# Substitutions in a minibinder against an archaeal UspA domain-containing protein

The target is a UspA domain-containing protein from Archaea.

Target sequence: MTRYEILVATDGSDYAKKAEIAGMKITKSYNIRMAAIYVAVGRKDSEREELVAKGEEVLNHVVETGAQMGVDVQKILVGVSMQRMPKMGALADTVARAILDAAEKYKVHTIVLGGRGESEINPELGNVAEAVVRKAKCTVLVAR

Starting binder sequence: MTVELDDDNIVRVTSDDGDLELLIPVKDDGVLELPPGAKVPASPSNIEEQAREFAKQVSKILDQ

In silico complex, binder last:
């Protein structure tokens, strides 16, 4: 039933905001439908609940910004549990898988990502865009 | 703009300033799958030309 031609992945960072705005401009220009996804990854239930709360705040801000531009944005929040300390790349791969699964579920035409994530401390978080690019079966736009 | 078709059958379009990178899979019939509102003119002769035209439209949209 539900389809979104544009899926923006965001972690609330300034880099992700460029992707959010790009997605909104494209959505408005083509008069299509947009969703925004936040992936909350935690090793414990309490970590995941805190990240889910942050995700709701991030997604609400995206919806507010979209409304100001005349774009209706659907929120998608995905929680993922990890049982162990992630290896290099494992967190990025986990986030990318969730994004790709959502893109398939909603028959997305274009995934929109920022080039870097919120955290610069873990280089692997900056690799979500690369992981999505490697495995996507639809168009990917990287906004920097 | 730089347009490349890689070994994985993906057209990569990169803007000269590096602010935009667009990666478009080529479908089995040799055609790009673009968003339904894109209105890219069909070019039966060259998928790279189609990708370039789509990327130009996107770039123009993002500059507004």
């Amino acid at each position: 039933m539900t389809r979104y031609e544009i899926l923006v992945a965001t972690d609330g960072s300034d880099y992700a905001k460029k992707a959010e705005i790009a997605g909104m401009k494209i959505t408005k220009s083509y008069n299509i439908r947009m969703a925004a996804i936040y992936v909350a990854v935690g090793r414990k239930d309490s970590e995941r609940e805190e990240l889910v709360a942050k995700g709701e705040e991030v997604l609400n801000h995206v919806v507010e910004t979209g409304a100001q531009m005349g774009v209706d944005v659907q929120k998608i929040l995905v929680g993922v549990s990890m049982q162990r300390m992630p290896k290099m790349g494992a967190l990025a791969d986990t986030v990318a898988r969730a994004i790709l699964d959502a893109a398939e579920k909603y028959k997305v035409h274009t995934i929109v990502l920022g080039g870097r994530g919120e955290s610069e401390i873990n280089p692997e978080l900056g690799n979500v865009a690369e992981a999505v690019v490697r495995k996507a079966k639809c168009t990917v736009l990287v906004a920097r | 703009m730089t347009v490349e078709l890689d070994d994985d059958n993906i057209v990569r379009v990169t803007s000269d300033d590096g602010d935009l990178e667009l990666l478009i899979p080529v479908k089995d019939d040799g055609v790009l799958e673009l968003p339904p509102g894109a209105k890219v003119p069909a070019s039966p002769s060259n998928i790279e030309e189609q990708a370039r035209e789509f990327a130009k439209q996107v770039s123009k949209i993002l500059d507004q």

All structures and binding outcomes described here are computed, not measured.

## Step 1: Asp19Thr/Leu20Ile

Binder Asp19, in a loop, makes a backbone hydrogen bond with target Arg144, and Leu20, in the following strand, rests against target Leu141. The double substitution is predicted to be neutral, so the starting design remains the running best. Both contacts persist, plausibly because a backbone bond needs no particular side chain and isoleucine resembles leucine.

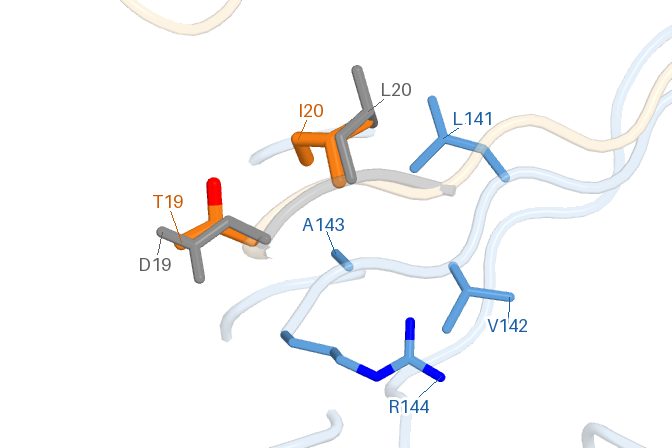
Asp19Thr/Leu20Ile beside target Leu141, Val142, Ala143 and Arg144, with old side chains gray, new ones orange and target residues blue. Only one of the repeated predictions is pictured each time, with dashes for its possible hydrogen bonds; the text goes by what most predictions agree on, which may be fewer bonds.

## Step 2: Asp19Arg

Binder Asp19, bonded through its backbone to target Arg144, now changes alone. The variant ranks better and becomes the running best. Arg19 keeps the bond and also lies against Arg144, while binder Leu22 loses contact with target Thr139. Arginines can stack despite their like charges, which may explain the gain.

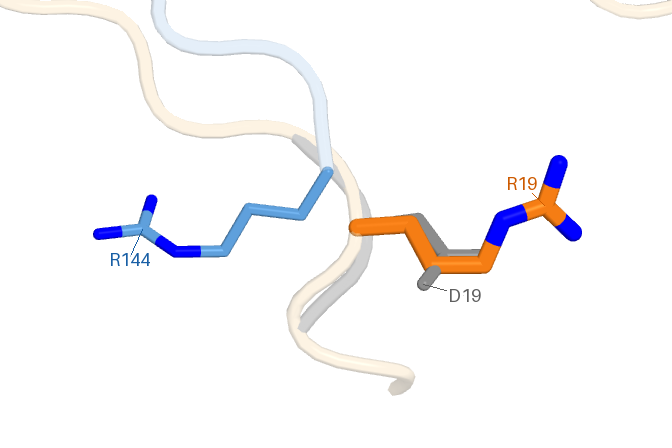
Asp19Arg next to target Arg144.

## Step 3: Arg19Tyr

Binder Arg19 meets target Arg144 through both packing and a backbone bond. With tyrosine here, predicted binding is reduced, and Arg19 stays. Tyr19 makes the same kinds of contact, so these alone do not explain the loss.

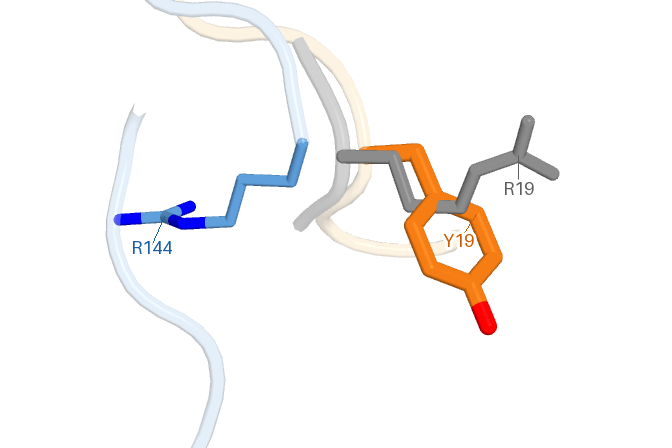
Arg19Tyr next to target Arg144.

## Step 4: Leu20Met/Leu34Phe/Pro35Val/Gln57Glu

Binder Leu20 touches target Leu141, and the helix residue Gln57 hydrogen-bonds to target Tyr30. Leu34, in a strand, and Pro35, in the next loop, only graze target His109, with Pro35 also brushing Thr110.

This variant outperforms the running best in silico and replaces it. Met20 still covers Leu141, while Glu57 has no stable contact in this model. Phe34 reaches target Ile26, Tyr30, Thr110 and Thr139 and bonds to Thr110 through its backbone; Val35 meets target Tyr30 and Ile32. Fuller hydrophobic coverage probably helps, though no single substitution can take the credit.

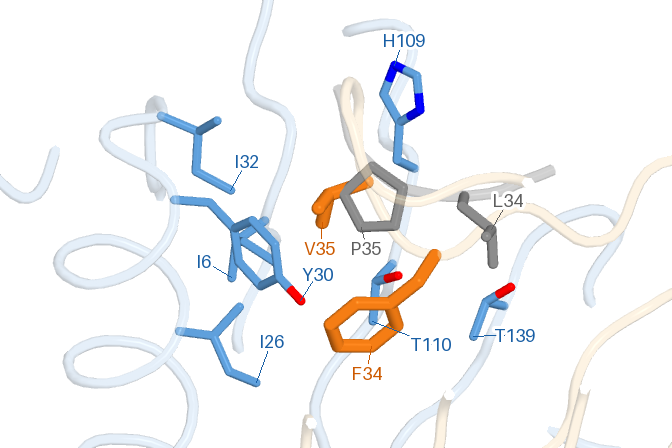
Leu34Phe/Pro35Val among target Ile6, Ile26, Tyr30, Ile32, His109, Thr110 and Thr139.

## Step 5: Glu21Arg/Leu22Phe/Ile61Tyr

In the binder strand, Glu21 pairs its backbone with target Val142 and forms a salt bridge with Arg144, while Leu22 lies over target Thr139 and Leu141. Binder Ile61 sits against Lys25, Ile26, Ser29 and Tyr30 of a target helix.

The variant ranks far worse and is dropped. No reliable bound arrangement emerges, so its contacts cannot be read. Charge reversal near Arg144 and crowding by the aromatic rings are both possible causes.

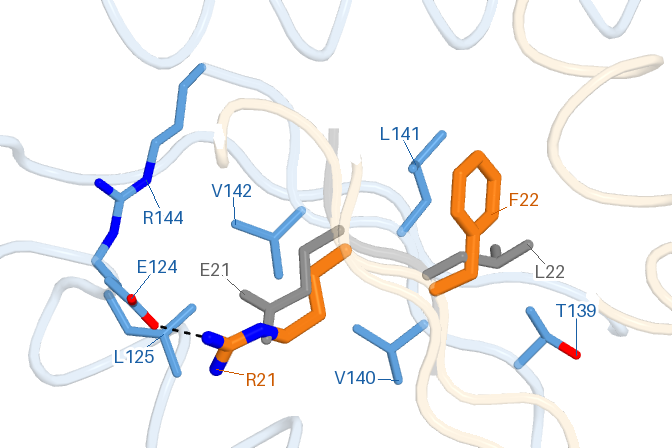
Glu21Arg/Leu22Phe with target Leu125, Thr139, Leu141, Val142 and Arg144.

## Step 6: Leu23Phe/Pro36His

Binder Leu23 touches target Val133 and Val140 and shares a backbone bond with Val140. Pro36, in a binder loop, contacts target Glu5 and His109.

Predicted binding is improved, and both substitutions are carried forward. Phe23 retains the backbone bond and spans Val133 and Val142, while His36 turns to target Tyr30 and Ile32. Binder Lys27 gains a bond to the backbone of target Lys137, though binder Phe34 leaves Ile26 and Thr110. A broad ring may suit the valine patch, but its effect is not isolated.

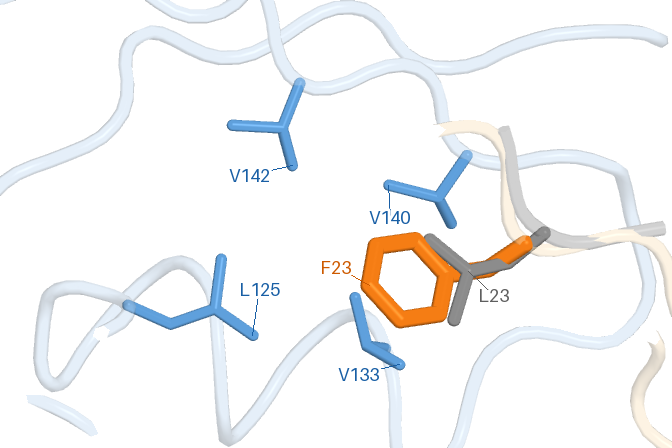
Leu23Phe among target Leu125, Val133, Val140 and Val142.

## Step 7: Gly18Ala/Met20Trp/Ile61Pro

Binder Gly18 skims target Arg144, Met20 covers target Leu141, and Ile61 leans on the target helix from Lys25 to Tyr30. The combination is predicted to be strongly deleterious and is discarded. Ala18 and Trp20 keep their predecessors' contacts, but Pro61 has no lasting hold on the target. Proline lacks the amide hydrogen that a helix uses for bonding, making it a likely contributor.

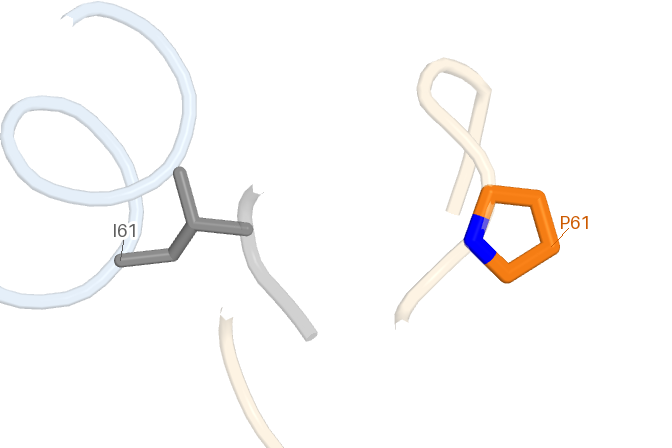
Ile61Pro, with the old binder laid onto the new pose and no target residue close enough to draw.

## Step 8: Lys27Arg/Glu33Asp/Phe34Ile

Binder Lys27 bonds to the backbone of target Lys137. Glu33 packs against and hydrogen-bonds to target His109, with a backbone bond to Thr139, and Phe34 touches target Tyr30.

These substitutions underperform in silico and are not kept. Arg27 has no persistent contact, Asp33 retains only the backbone bond, and Ile34 merely brushes His109. Even conservative substitutions alter reach and shape, which seem to matter here.

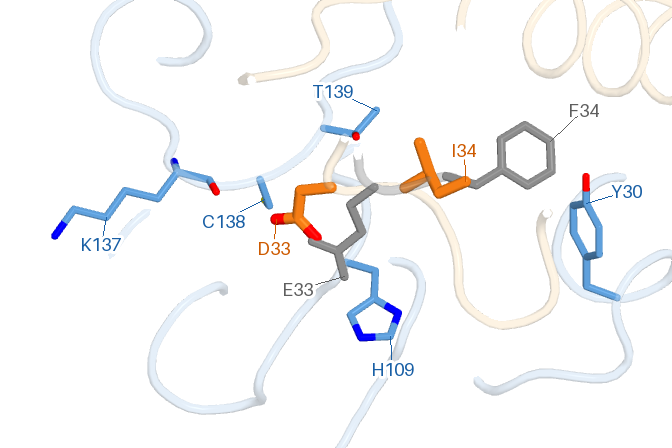
Glu33Asp/Phe34Ile near target Tyr30, His109, Lys137, Cys138 and Thr139.

## Step 9: Glu21Met

Binder Glu21 supplies a backbone bond to target Val142 and a salt bridge to Arg144. Predicted binding is essentially unchanged with methionine, and the running best keeps Glu21. Met21 preserves the backbone bond without the salt bridge, suggesting that the ion pair is dispensable, at least with this long, uncharged replacement.

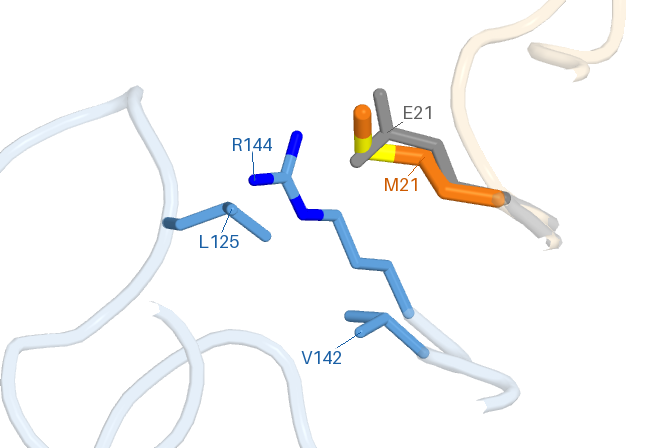
Glu21Met beside target Leu125, Val142 and Arg144.

## Step 10: Arg19Tyr/Ile24Leu

Binder Arg19 lies along target Arg144, and the strand residue Ile24 hardly reaches target Thr139. The pair ranks worse and is set aside. Tyr19 keeps the Arg144 contacts, and binder Leu24 and Leu22 both gain packing against Thr139. Since Arg19Tyr is unfavorable alone in step 3, it may account for this loss too.

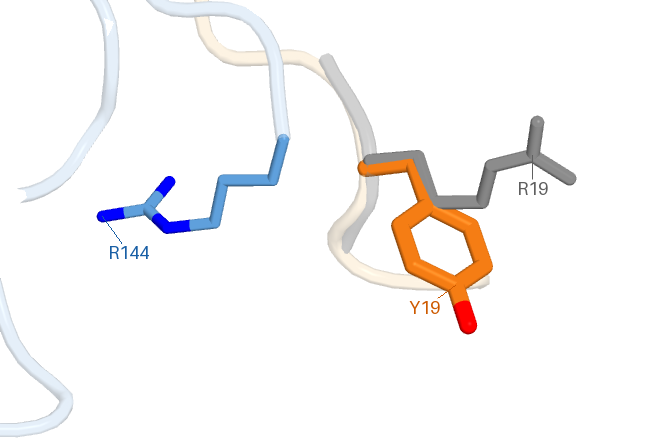
Arg19Tyr beside target Arg144.

## Step 11: Ile10Glu/His36Tyr

Ile10, in another binder strand, grazes target Val133, and binder His36 rests on target Tyr30 and Ile32. The change is predicted to be deleterious, so the running best stands. Both new residues keep these contacts, although binder Val35 replaces Phe34 against Tyr30. The cause is unclear; a charge at a formerly hydrophobic strand position might unsettle the binder.

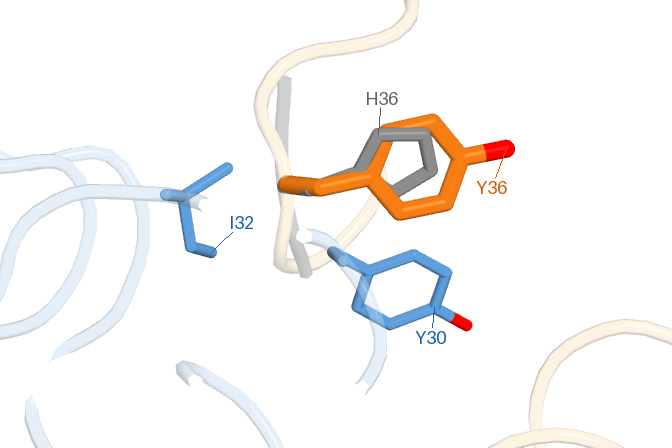
His36Tyr against target Tyr30 and Ile32.

## Step 12: Arg19Val/Glu21Asp/Phe23Lys

Binder Arg19, Glu21 and Phe23 make backbone bonds to target Arg144, Val142 and Val140, respectively. Their side chains provide packing against Arg144, the salt bridge, and cover for Val133 and Val142.

Predicted binding is greatly reduced, and none is adopted. The backbone bonds and salt bridge survive, but Val19 no longer packs against Arg144 and Lys23 loses Val142. Strand pairing thus appears insufficient, and a charge on the valine patch is probably costly.

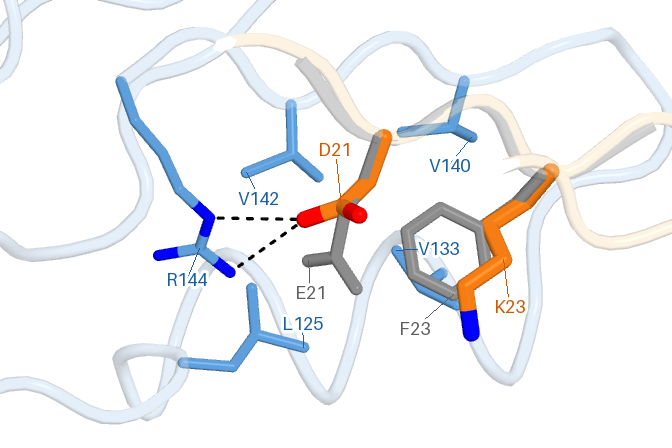
Glu21Asp/Phe23Lys with target Leu125, Val133, Val140, Val142 and Arg144.

## Step 13: His36Ser/Pro41Lys/Asn46Gln

Binder His36 touches target Tyr30 and Ile32, whereas Pro41, in a strand, and Asn46, in the helix, have no regular target contact. This variant ranks better and becomes the running best.

Ser36 touches only Tyr30, and Lys41 and Gln46 stay off the interface. Elsewhere, binder Leu22, Val35 and Val58 gain packing against target Thr139, Ile26 and Leu141, respectively, while hydrogen bonds to target His109 and Thr110 disappear. The smaller serine may let its neighbors settle, but the distant substitutions could also contribute.

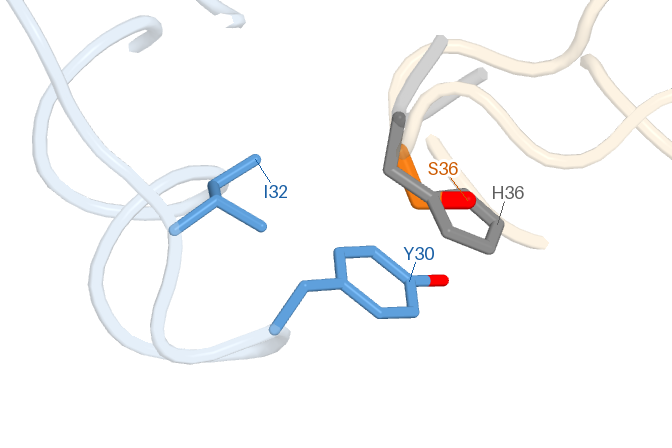
His36Ser near target Tyr30 and Ile32.

## Step 14: Val35Ala/Leu62Tyr

Binder Val35 fits against target Ile26 and Thr110. Near the binder's end, Leu62 touches target Ala22 and Lys25 and bonds to Lys25 through its backbone.

The variant underperforms in silico and is rejected. Ala35 only skims the surrounding residues, while Tyr62 keeps the bond and Ala22 but trades packing against Lys25 for target Ala143. Alanine probably leaves its site underfilled, though the tyrosine may share responsibility.

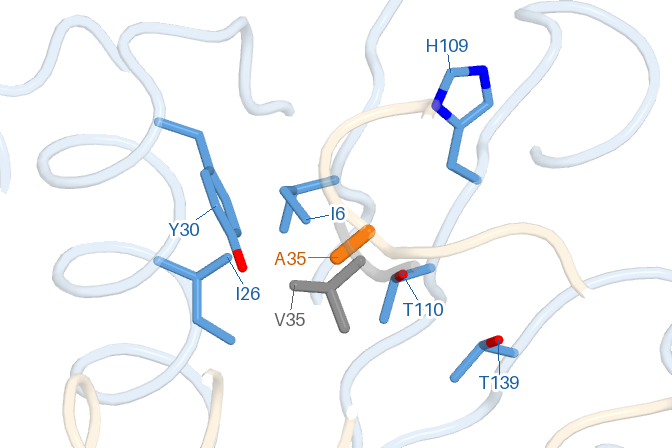
Val35Ala among target Ile6, Ile26, Tyr30, His109, Thr110 and Thr139.

## Step 15: Arg19Asp/Pro25Phe

Binder Arg19 lies against target Arg144, and Pro25, late in the pairing strand, touches target Cys138. Predicted binding is reduced, so both original residues stay. Asp19 retains only its backbone bond, undoing step 2. Phe25 adds contact with target Lys137, but binder Lys27 and Glu33 lose their bonds to Lys137 and Thr139, perhaps displaced by the ring.

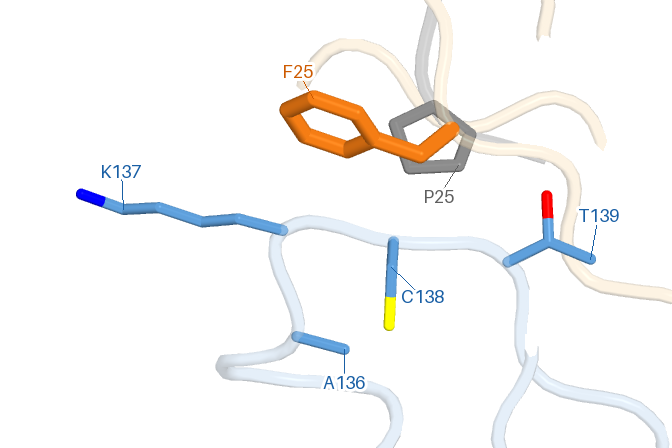
Pro25Phe beside target Ala136, Lys137, Cys138 and Thr139.

## Step 16: Val3Ala

Val3, in the binder's first strand, has no consistent target contact. Shortening it is predicted to be neutral, and the running best is unchanged. Ala3 is likewise off the interface, which likely explains the tolerance, although binder Leu22 and Val58 lose some packing.

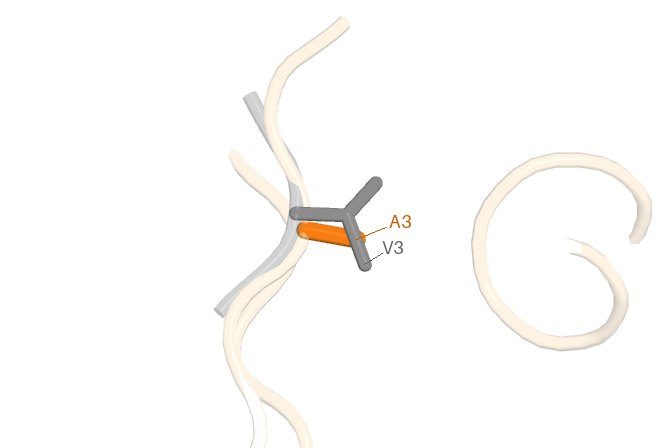
Val3Ala, with no target residue near enough to draw.

## Step 17: Phe23Val/Val35Pro/Ser36Pro/Gln46Asp

Binder Phe23 covers target Val133, Val140 and Val142. Val35 touches target Ile26 and Thr110, Ser36 touches target Tyr30, and Gln46 lies off the interface.

The design ranks worse and is not retained. Val23 keeps its backbone bond but packs only against Val133, and Asp46 remains uninvolved. Pro35 shifts to Tyr30, and Pro36 to target Glu5, Ile32 and His109. Both the thinner cover on the valines and the stiffer loop could be responsible.

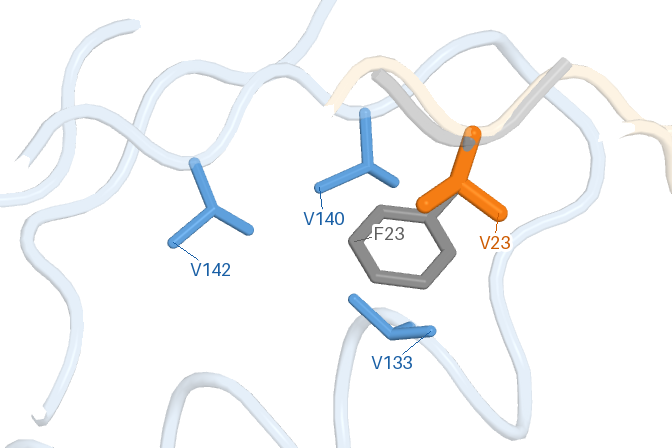
Phe23Val facing target Val133, Val140 and Val142.

## Step 18: Glu21Ile/Leu22Thr/Phe34Arg

Binder Glu21 bonds to target Val142 and Arg144, Leu22 covers target Thr139 and Leu141, and Phe34 meets target Tyr30. This variant underperforms by a wide margin in silico and is dropped. Ile21 keeps only the backbone bond, Thr22 scarcely reaches the target strand, and Arg34 just brushes target His109. Since step 9 tolerates losing the salt bridge, lost hydrophobic packing at 22 and 34 is the likelier cause.

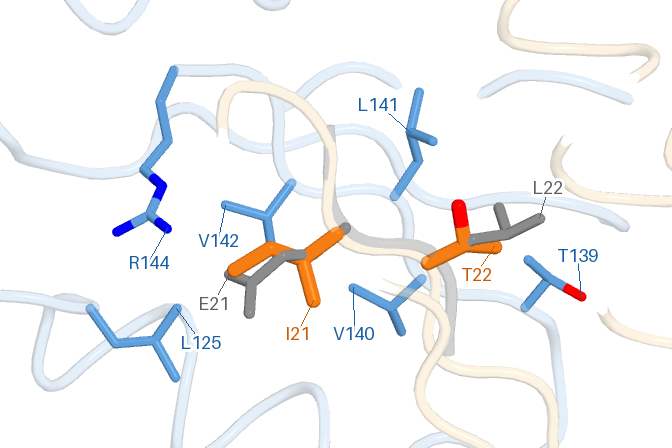
Glu21Ile/Leu22Thr with target Leu125, Thr139, Val140, Leu141, Val142 and Arg144.

## The final design

The overall best comes from step 13 and carries Asp19Arg/Leu20Met/Leu23Phe/Leu34Phe/Pro35Val/Pro36Ser/Pro41Lys/Asn46Gln/Gln57Glu. It ranks far better than the start, and its interface is predicted with confidence.

Final binder sequence: MTVELDDDNIVRVTSDDGRMELFIPVKDDGVLEFVSGAKVKASPSQIEEQAREFAKEVSKILDQ

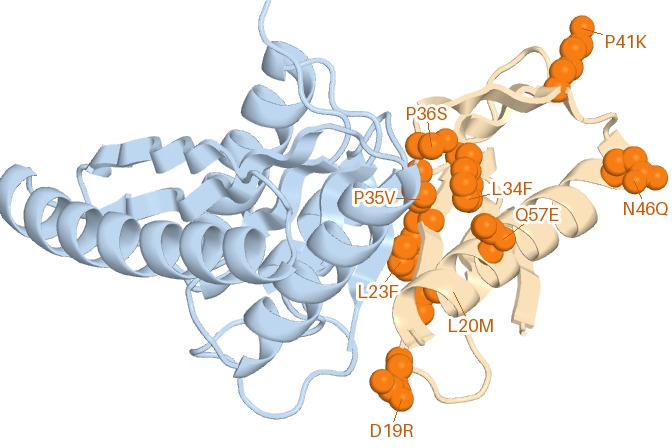
The whole final complex, with the target pale blue, the binder pale orange and side chains that differ from the start as orange spheres.

## What the target wants from a binder

The predictions favor a binder strand whose residues 19, 21 and 23 pair through the backbone with target Arg144, Val142 and Val140. Arginine is the preferred residue tested at 19, ahead of aspartate and tyrosine, while 21 accepts glutamate or methionine.

Hydrophobic side chains appear to secure this pairing, although most evidence comes from combined substitutions. The favored arrangement has binder Met20 and Leu22 over target Leu141, Phe23 across target Val133, Val140 and Val142, and compact Pro25 against target Cys138. Beside it, binder Lys27 and Glu33 reach target Lys137 and His109.

Toward the target helix, the predictions favor an aromatic binder residue at 34 against Tyr30, valine at 35 against Ile26, and a small serine at 36. The binder's own helix completes the interface, with Glu57 bonding to Tyr30 in the final model, Val58 on Leu141, and aliphatic Ile61 and Leu62 along the target surface from Ala22 to Tyr30.

The predictions disfavor combinations that put polar or charged side chains at binder positions 22, 23 or 34, shrink 23 or 35, add aromatic bulk at 22, 25, 61 or 62, or place proline at 61.